The target is the divalent cation tolerance protein from an unclassified Streptomyces.

Target sequence: MTEPEDGTEYVQLSIATPEREQAVALARGTVQGRLAVGSQVIGPVVSMFWHLGEFGEREEWRLLLTTTFEQYPELEKYLLEHHPWDNPEVVITGEIQVFRLPYPS

Starting nanobody, numbered sequentially along the chain: QLQLVESGGGLVQPGGSLRLSCEASGFTLGNYRMYWYRQAPGKQRELVAFILSTGQTAYADSVKGRFTISRDNAKNTVYLQMNSLRPEDTAIYYCVTWVVGKGSVDTYWGKGTPVTVSS

Structure prediction before any mutation:
Amino acid sequence: MTEPEDGTEYVQLSIATPEREQAVALARGTVQGRLAVGSQVIGPVVSMFWHLGEFGEREEWRLLLTTTFEQYPELEKYLLEHHPWDNPEVVITGEIQVFRLPYPS
Amino acid sequence: QLQLVESGGGLVQPGGSLRLSCEASGFTLGNYRMYWYRQAPGKQRELVAFILSTGQTAYADSVKGRFTISRDNAKNTVYLQMNSLRPEDTAIYYCVTWVVGKGSVDTYWGKGTPVTVSS
């Protein structure tokens, strides 16, 4: 992925991991591999959920990623390959255009 | 074994519409992700649209407002509704998915369905 220009449309997504170092490893790998333009690890967070009719809660770390539309399929493939869970839920959290105010030149 | 079969392509005049189908067969997919790519003669393959397992969708700028991706889980099929077609949409359209297996992520491509937009 080349460095994006002003006006490039980005996709923001999140994914959770059970351990901090797992989220950090995914964050590092996705940015170093140029699958994402940036990533952030947030945590710990407490997640509440229903699973198979049972209420659950657990501590997890949330990885936030920003990538381009075109790069998204390869980013997702990387996450599926390296995530500690068999079928992690990837959630697109937003679509944004990221640019600075135009320099008058 | 999983196979993806595209259909619905053909010849259409500019401004016309087509609906492409991508049917998964050989195994039951619940909520799978699906990507539509296209490749015009002499050009690189480009991503057109996708739908995630959650149902969220995204589109290339060149097709926003004209194309709509949708899924019918009962038929194990993803659709690409293409409206207001332009000559620039002429390409072979492919559906693609990733399937997480034991120790691997497997890629499945359809064989493609050709779309020609011309007067």

All structures and binding outcomes here are predictions, with no experimental measurements behind them.

## Round 1: Ser104

With threonine in place of Ser104 in CDR3, the nanobody ranks about the same. Neither side chain makes lasting contact with the target, so the extra methyl group probably has nothing to act on. The starting design remains the template for further mutations.

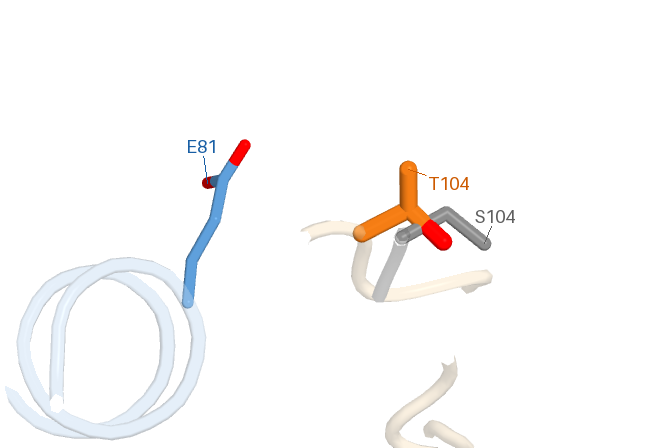
Threonine (orange) in place of Ser104 (gray), with target Glu81 (blue). Dashes in these pictures mark polar contacts in a single prediction; the description keeps to bonds found in a majority of the models.

## Round 2: Ala58

Leucine in place of Ala58 in CDR2 comes out ahead in the prediction. Alanine touches only the target's Phe69, while leucine also reaches Val11, Ile92 and Glu95. The longer side chain likely buries more of this largely hydrophobic patch. Binder Thr54 also gains a contact with target Glu89, and this design becomes the template.

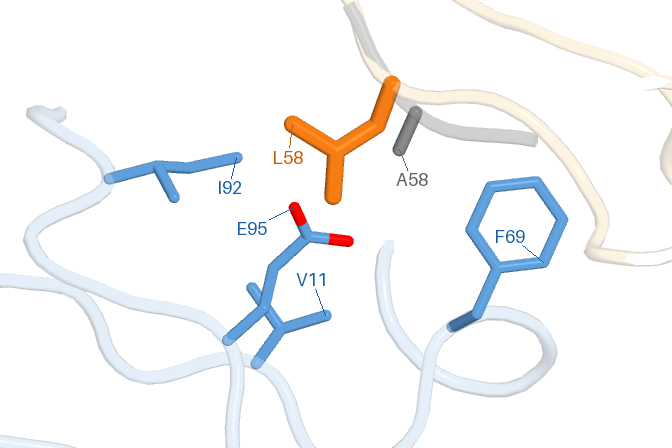
Leucine in place of Ala58, with target Val11, Phe69, Ile92 and Glu95.

## Round 3: Tyr59

Arginine in place of Tyr59 in CDR2 leaves the ranking essentially unchanged. Tyrosine only grazes the target's Phe69, and arginine brushes Phe69 and Glu9, apparently too lightly for its positive charge to matter. The template keeps tyrosine.

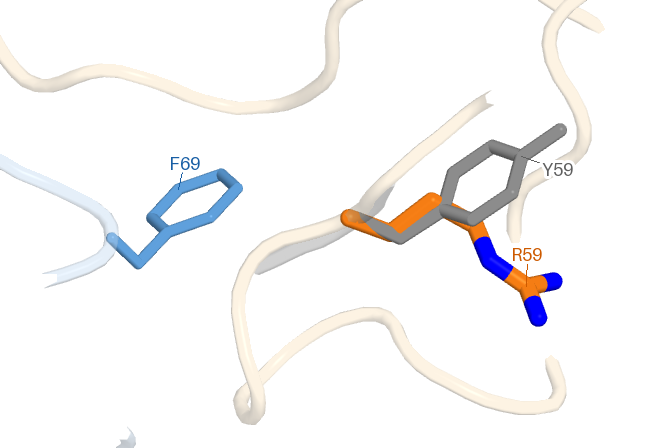
Arginine in place of Tyr59, with target Phe69.

## Round 4: Arg33

Histidine in place of Arg33 in CDR1 is predicted to bind far more weakly. Arginine forms a salt bridge with the target's Glu76, lies against Leu80 and hydrogen-bonds to Asn87. Histidine, shorter and mostly neutral, reaches only Glu76, with a hydrogen bond replacing the salt bridge. The loss of charge and reach is a likely cause, and Arg33 stays.

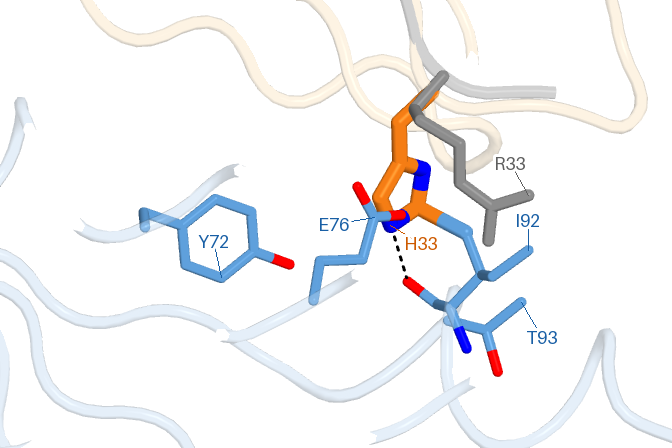
Histidine in place of Arg33, with the old binder overlaid on the new pose and target Tyr72, Glu76 and Ile92 shown.

## Round 5: Gln56

Tryptophan in place of Gln56 in CDR2 ranks far worse and is dropped. Both residues touch the target's Ile92, but only glutamine hydrogen-bonds to its backbone. Binder Arg33 also loses its hold on target Leu80 and Asn87, suggesting that the bulky ring both removes a polar anchor and shifts the fit.

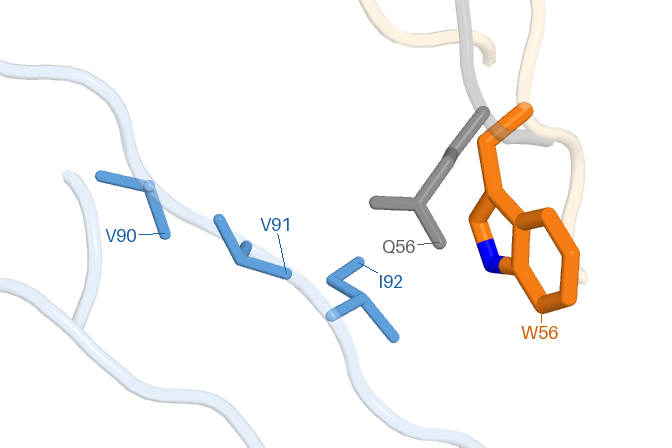
Tryptophan in place of Gln56, with target Val90, Val91 and Ile92.

## Round 6: Tyr35, Leu52, Gln56 and Leu58

This round puts phenylalanine in place of Tyr35, methionine in place of Leu52, and tryptophan in place of both Gln56 and Leu58. The variant falls far behind in the prediction and is discarded.

Its placement on the target is too uncertain to read new contacts from. Phenylalanine lacks the hydroxyl that Tyr35 offers to target Glu76, and Trp56 has already fared poorly alone, but the blame cannot be divided among the mutations.

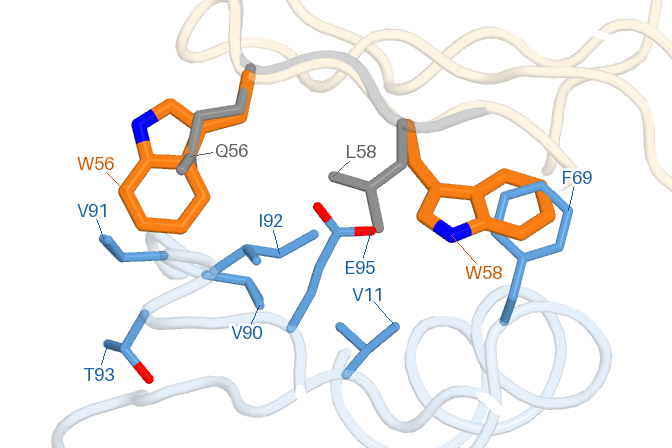
Tryptophans in place of Gln56 and Leu58, overlaid on the earlier design's pose, with target Val11, Phe69, Ile92 and Glu95.

## Round 7: Arg33

Asparagine in place of Arg33 underperforms in silico by a wide margin. Like histidine, it hydrogen-bonds to the target's Glu76 but gives up the salt bridge and the contacts with Leu80 and Asn87. A short, neutral hydrogen-bond donor seems a poor substitute for a long, charged one, so the template keeps arginine.

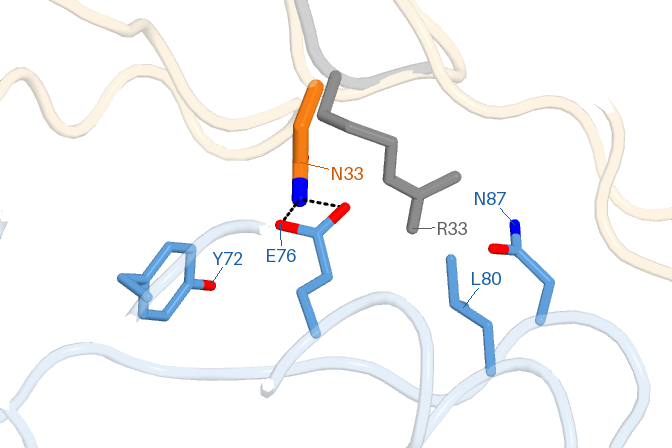
Asparagine in place of Arg33, with target Tyr72, Glu76, Leu80 and Asn87.

## Round 8: Tyr35, Leu52, Gln56 and Val100

The mutations are methionine in place of both Tyr35 and Leu52, leucine in place of Gln56, and arginine in place of Val100. Together they rank far worse, and none is kept.

Met52 preserves leucine's contacts, but Met35 loses the hydrogen bond to target Glu76, and Leu56 loses the one to the target backbone at Ile92. Arg100 adds hydrogen bonds to the target backbone at Leu80 and Asp86. The losses may outweigh that gain, though no mutation is isolated here.

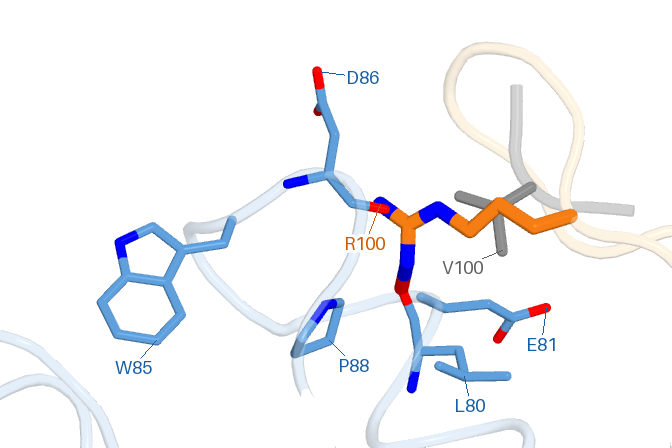
Arginine in place of Val100, with target Leu80, Trp85 and Asp86.

## Round 9: Val105

With tyrosine in place of Val105 in CDR3, the nanobody is predicted to bind more weakly. Valine nestles among Lys77, Leu80 and Glu81 on a target helix. Tyrosine misses Leu80 in this model, and binder Thr107 loses its hydrogen bond to target Lys77. The large ring may sit less comfortably here than valine, which stays.

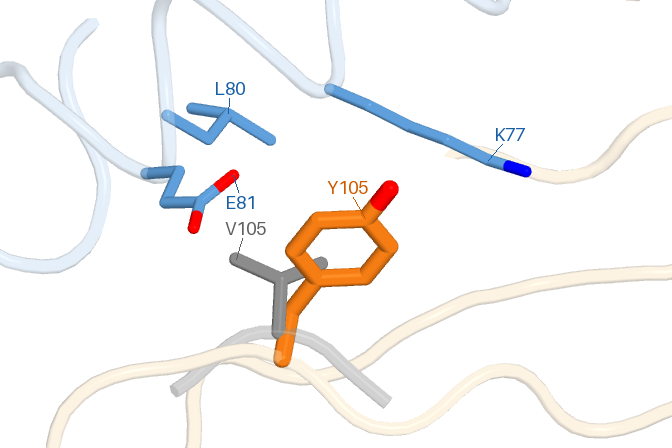
Tyrosine in place of Val105, with target Lys77, Leu80 and Glu81.

## Round 10: Val100

With lysine in place of Val100 in CDR3, the nanobody is predicted to bind more tightly. Lysine retains valine's contacts with target Leu80 and Asp86 and adds hydrogen bonds to the target backbone at Leu80, His83 and Trp85.

Where a helix gives way to a loop, backbone carbonyls are often free to accept hydrogen bonds. An amino group on a long, flexible chain suits such a site, which probably explains the gain. Lys100 joins the template.

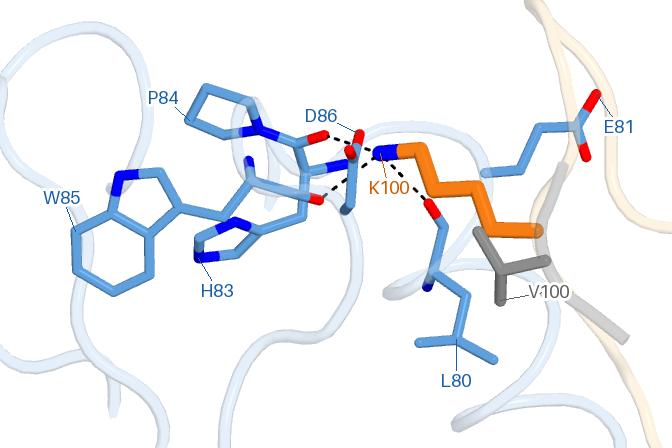
Lysine in place of Val100, with target Leu80, His83, Trp85 and Asp86.

## Round 11: Gln56, Tyr59, Lys100 and Val105

This variant has methionine in place of both Gln56 and Lys100, phenylalanine in place of Tyr59, and tyrosine in place of Val105. It comes out far behind in the prediction, leaving the template unchanged.

Met56 still touches target Ile92 but loses the backbone hydrogen bond, and Met100 has no stable contact at all. Phe59 stays peripheral, while Tyr105 keeps valine's neighbors and adds a backbone hydrogen bond to target Glu81. The lost polar anchors at 56 and 100 are plausible causes, although their effects cannot be separated from the rest.

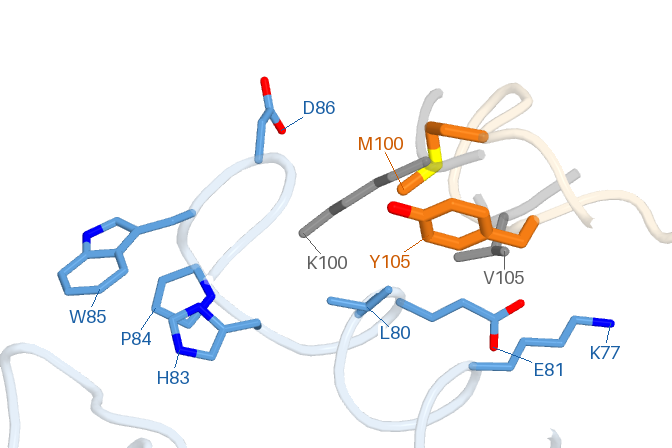
Tyrosine in place of Val105 and methionine in place of Lys100, with target Lys77, Leu80, Glu81 and Asp86.

## Round 12: Leu52

Arginine in place of Leu52 in CDR2 ranks worse and is set aside. Leucine rests against the target's Tyr72 and Ile92. Arginine still touches Ile92 and hydrogen-bonds to Tyr72 and the Val90 backbone. However, binder Arg33 loses target Leu80 and Asn87, and binder Glu46 ends up near the similarly charged target Glu70. The new bonds apparently fail to pay for these disturbances.

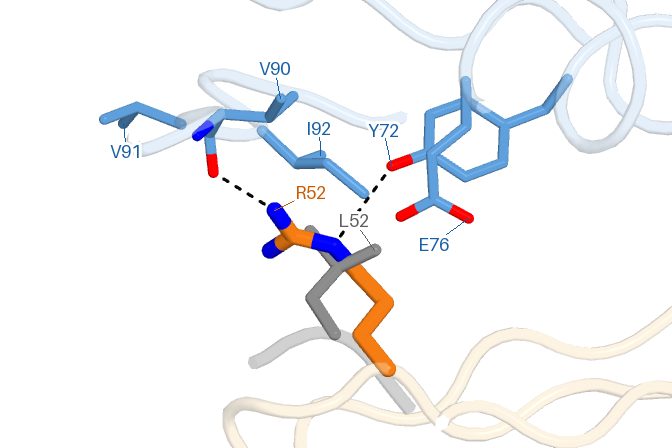
Arginine in place of Leu52, with target Tyr72, Val90 and Ile92.

## Round 13: Leu52

Tyrosine in place of Leu52 strongly underperforms in silico. It keeps contact with target Ile92 but trades Tyr72 for Val90. Binder Leu58 parts from target Ile92, and binder Arg33 from target Asn87. Both larger replacements tested alone thus seem to unsettle other contacts, and Leu52 stays.

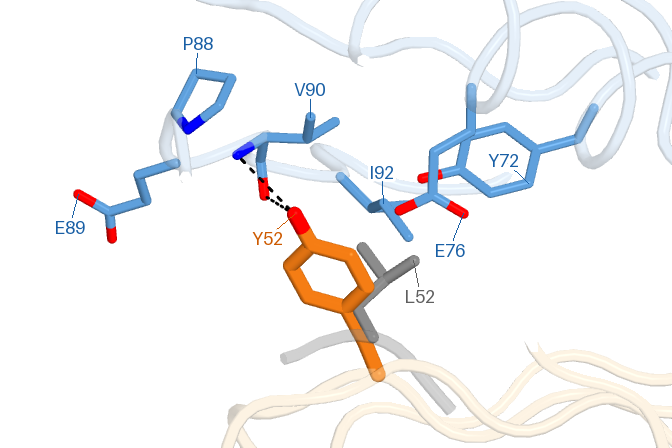
Tyrosine in place of Leu52, with target Tyr72, Val90 and Ile92.

## Round 14: Trp98

Phenylalanine in place of Trp98 in CDR3 comes out about level in the prediction. It covers the same target residues, Pro73, Lys77 and Leu80, without tryptophan's hydrogen bond to the Pro73 backbone. Hydrophobic contact therefore seems to matter more here than that bond. The template is unchanged.

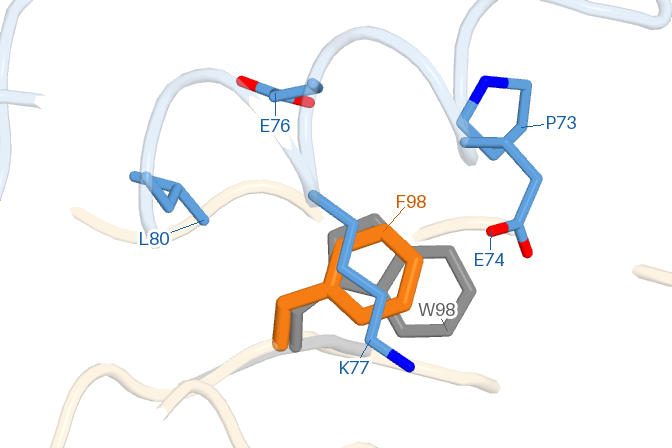
Phenylalanine in place of Trp98, with target Pro73, Lys77 and Leu80.

## Round 15: Phe50

Tryptophan in place of Phe50 in CDR2 ranks worse and is not kept. Both rings meet the target's Phe69, Tyr72 and Ile92, so their own contacts do not explain the result. Binder Leu58 does lose touch with target Ile92, which may reflect crowding by the larger ring.

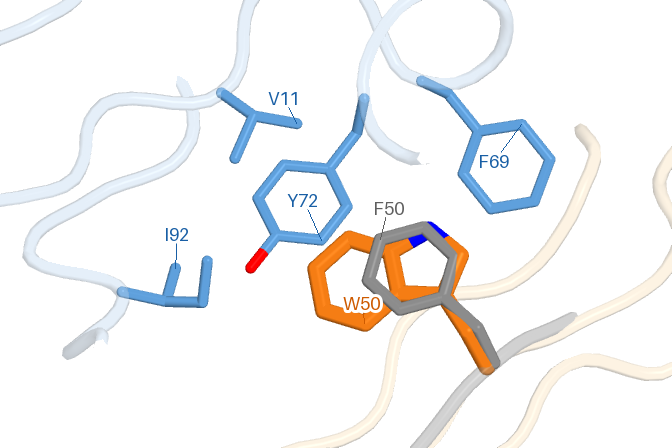
Tryptophan in place of Phe50, with target Val11, Phe69, Tyr72 and Ile92.

## Round 16: Thr54

Histidine in place of Thr54 in CDR2 performs much like the template in silico. Threonine leans on the target's Glu89, whereas histidine only skims Glu89, Val90 and Val91. Threonine's contact probably contributes little, and the mutation is not carried forward.

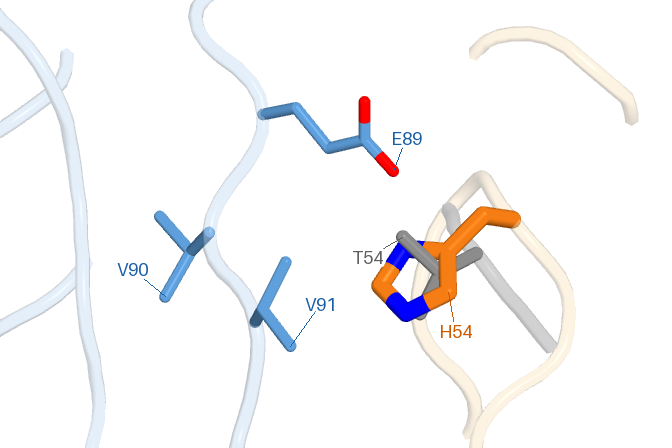
Histidine in place of Thr54, with target Glu89, Val90 and Val91.

## Round 17: Thr54, Trp98, Ser104 and Asp106

This round combines asparagine in place of both Thr54 and Asp106, leucine in place of Trp98, and threonine in place of Ser104. The variant outperforms the template in silico and replaces it.

Asn54 keeps the contact with target Glu89 and adds a hydrogen bond to the Val90 backbone. Leu98 sits against target Glu76, Lys77 and Leu80, giving up Pro73. Thr104 and Asn106, like their predecessors, have no persistent contact. Elsewhere, binder Phe50 loses target Ile92, and binder Thr107 its bond to target Lys77. The new backbone bond may help, but no single mutation can take the credit.

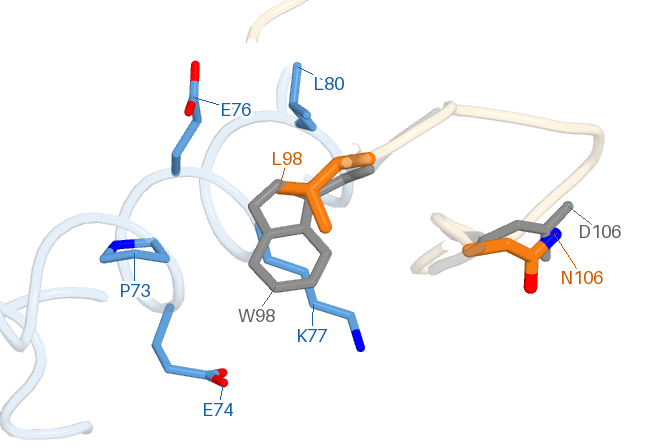
Leucine in place of Trp98 and asparagine in place of Asp106, with target Pro73, Glu76, Lys77 and Leu80.

## The resulting design

The round 17 design is the best overall and ranks far better than the start. It carries Leu58 from round 2, Lys100 from round 10, and Asn54, Leu98, Thr104 and Asn106 from round 17. Its interface is predicted with confidence.

Final sequence: QLQLVESGGGLVQPGGSLRLSCEASGFTLGNYRMYWYRQAPGKQRELVAFILSNGQTLYADSVKGRFTISRDNAKNTVYLQMNSLRPEDTAIYYCVTLVKGKGTVNTYWGKGTPVTVSS

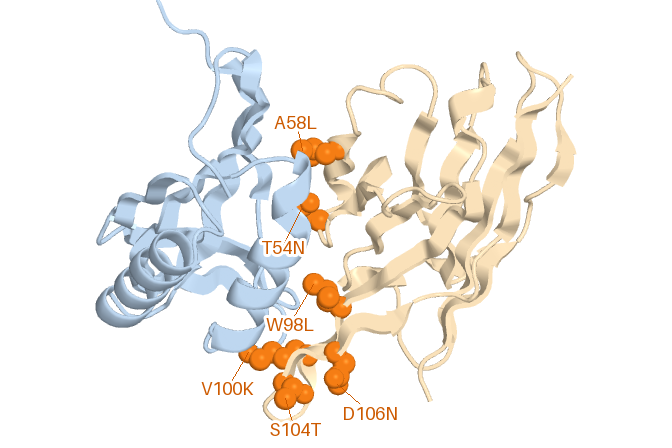
The final complex, with the target in pale blue, the binder in pale orange and side chains that differ from the start as orange spheres.

## What this target wants

The predictions favor closely fitted hydrophobic side chains over the target's Val11, Phe69, Tyr72 and Ile92, supplied by binder Phe50, Leu52 and Leu58. Along the target helix bearing Lys77 and Leu80, they favor a compact valine at binder position 105 and accept more than one hydrophobic residue at 98.

They also favor polar side chains with the right reach. Binder Arg33 pairs with target Glu76, Gln56 bonds to the target backbone at Ile92, and Lys100 engages the backbone where the helix ends. Binder Tyr35 and Asn54 add hydrogen bonds, though their individual value is untested.

The changes to avoid, by these predictions, are short, neutral residues at 33, hydrophobic replacements for Gln56, and bulkier side chains at 50, 52 or 105. Extra size appears to help when it reaches new partners while leaving existing contacts intact.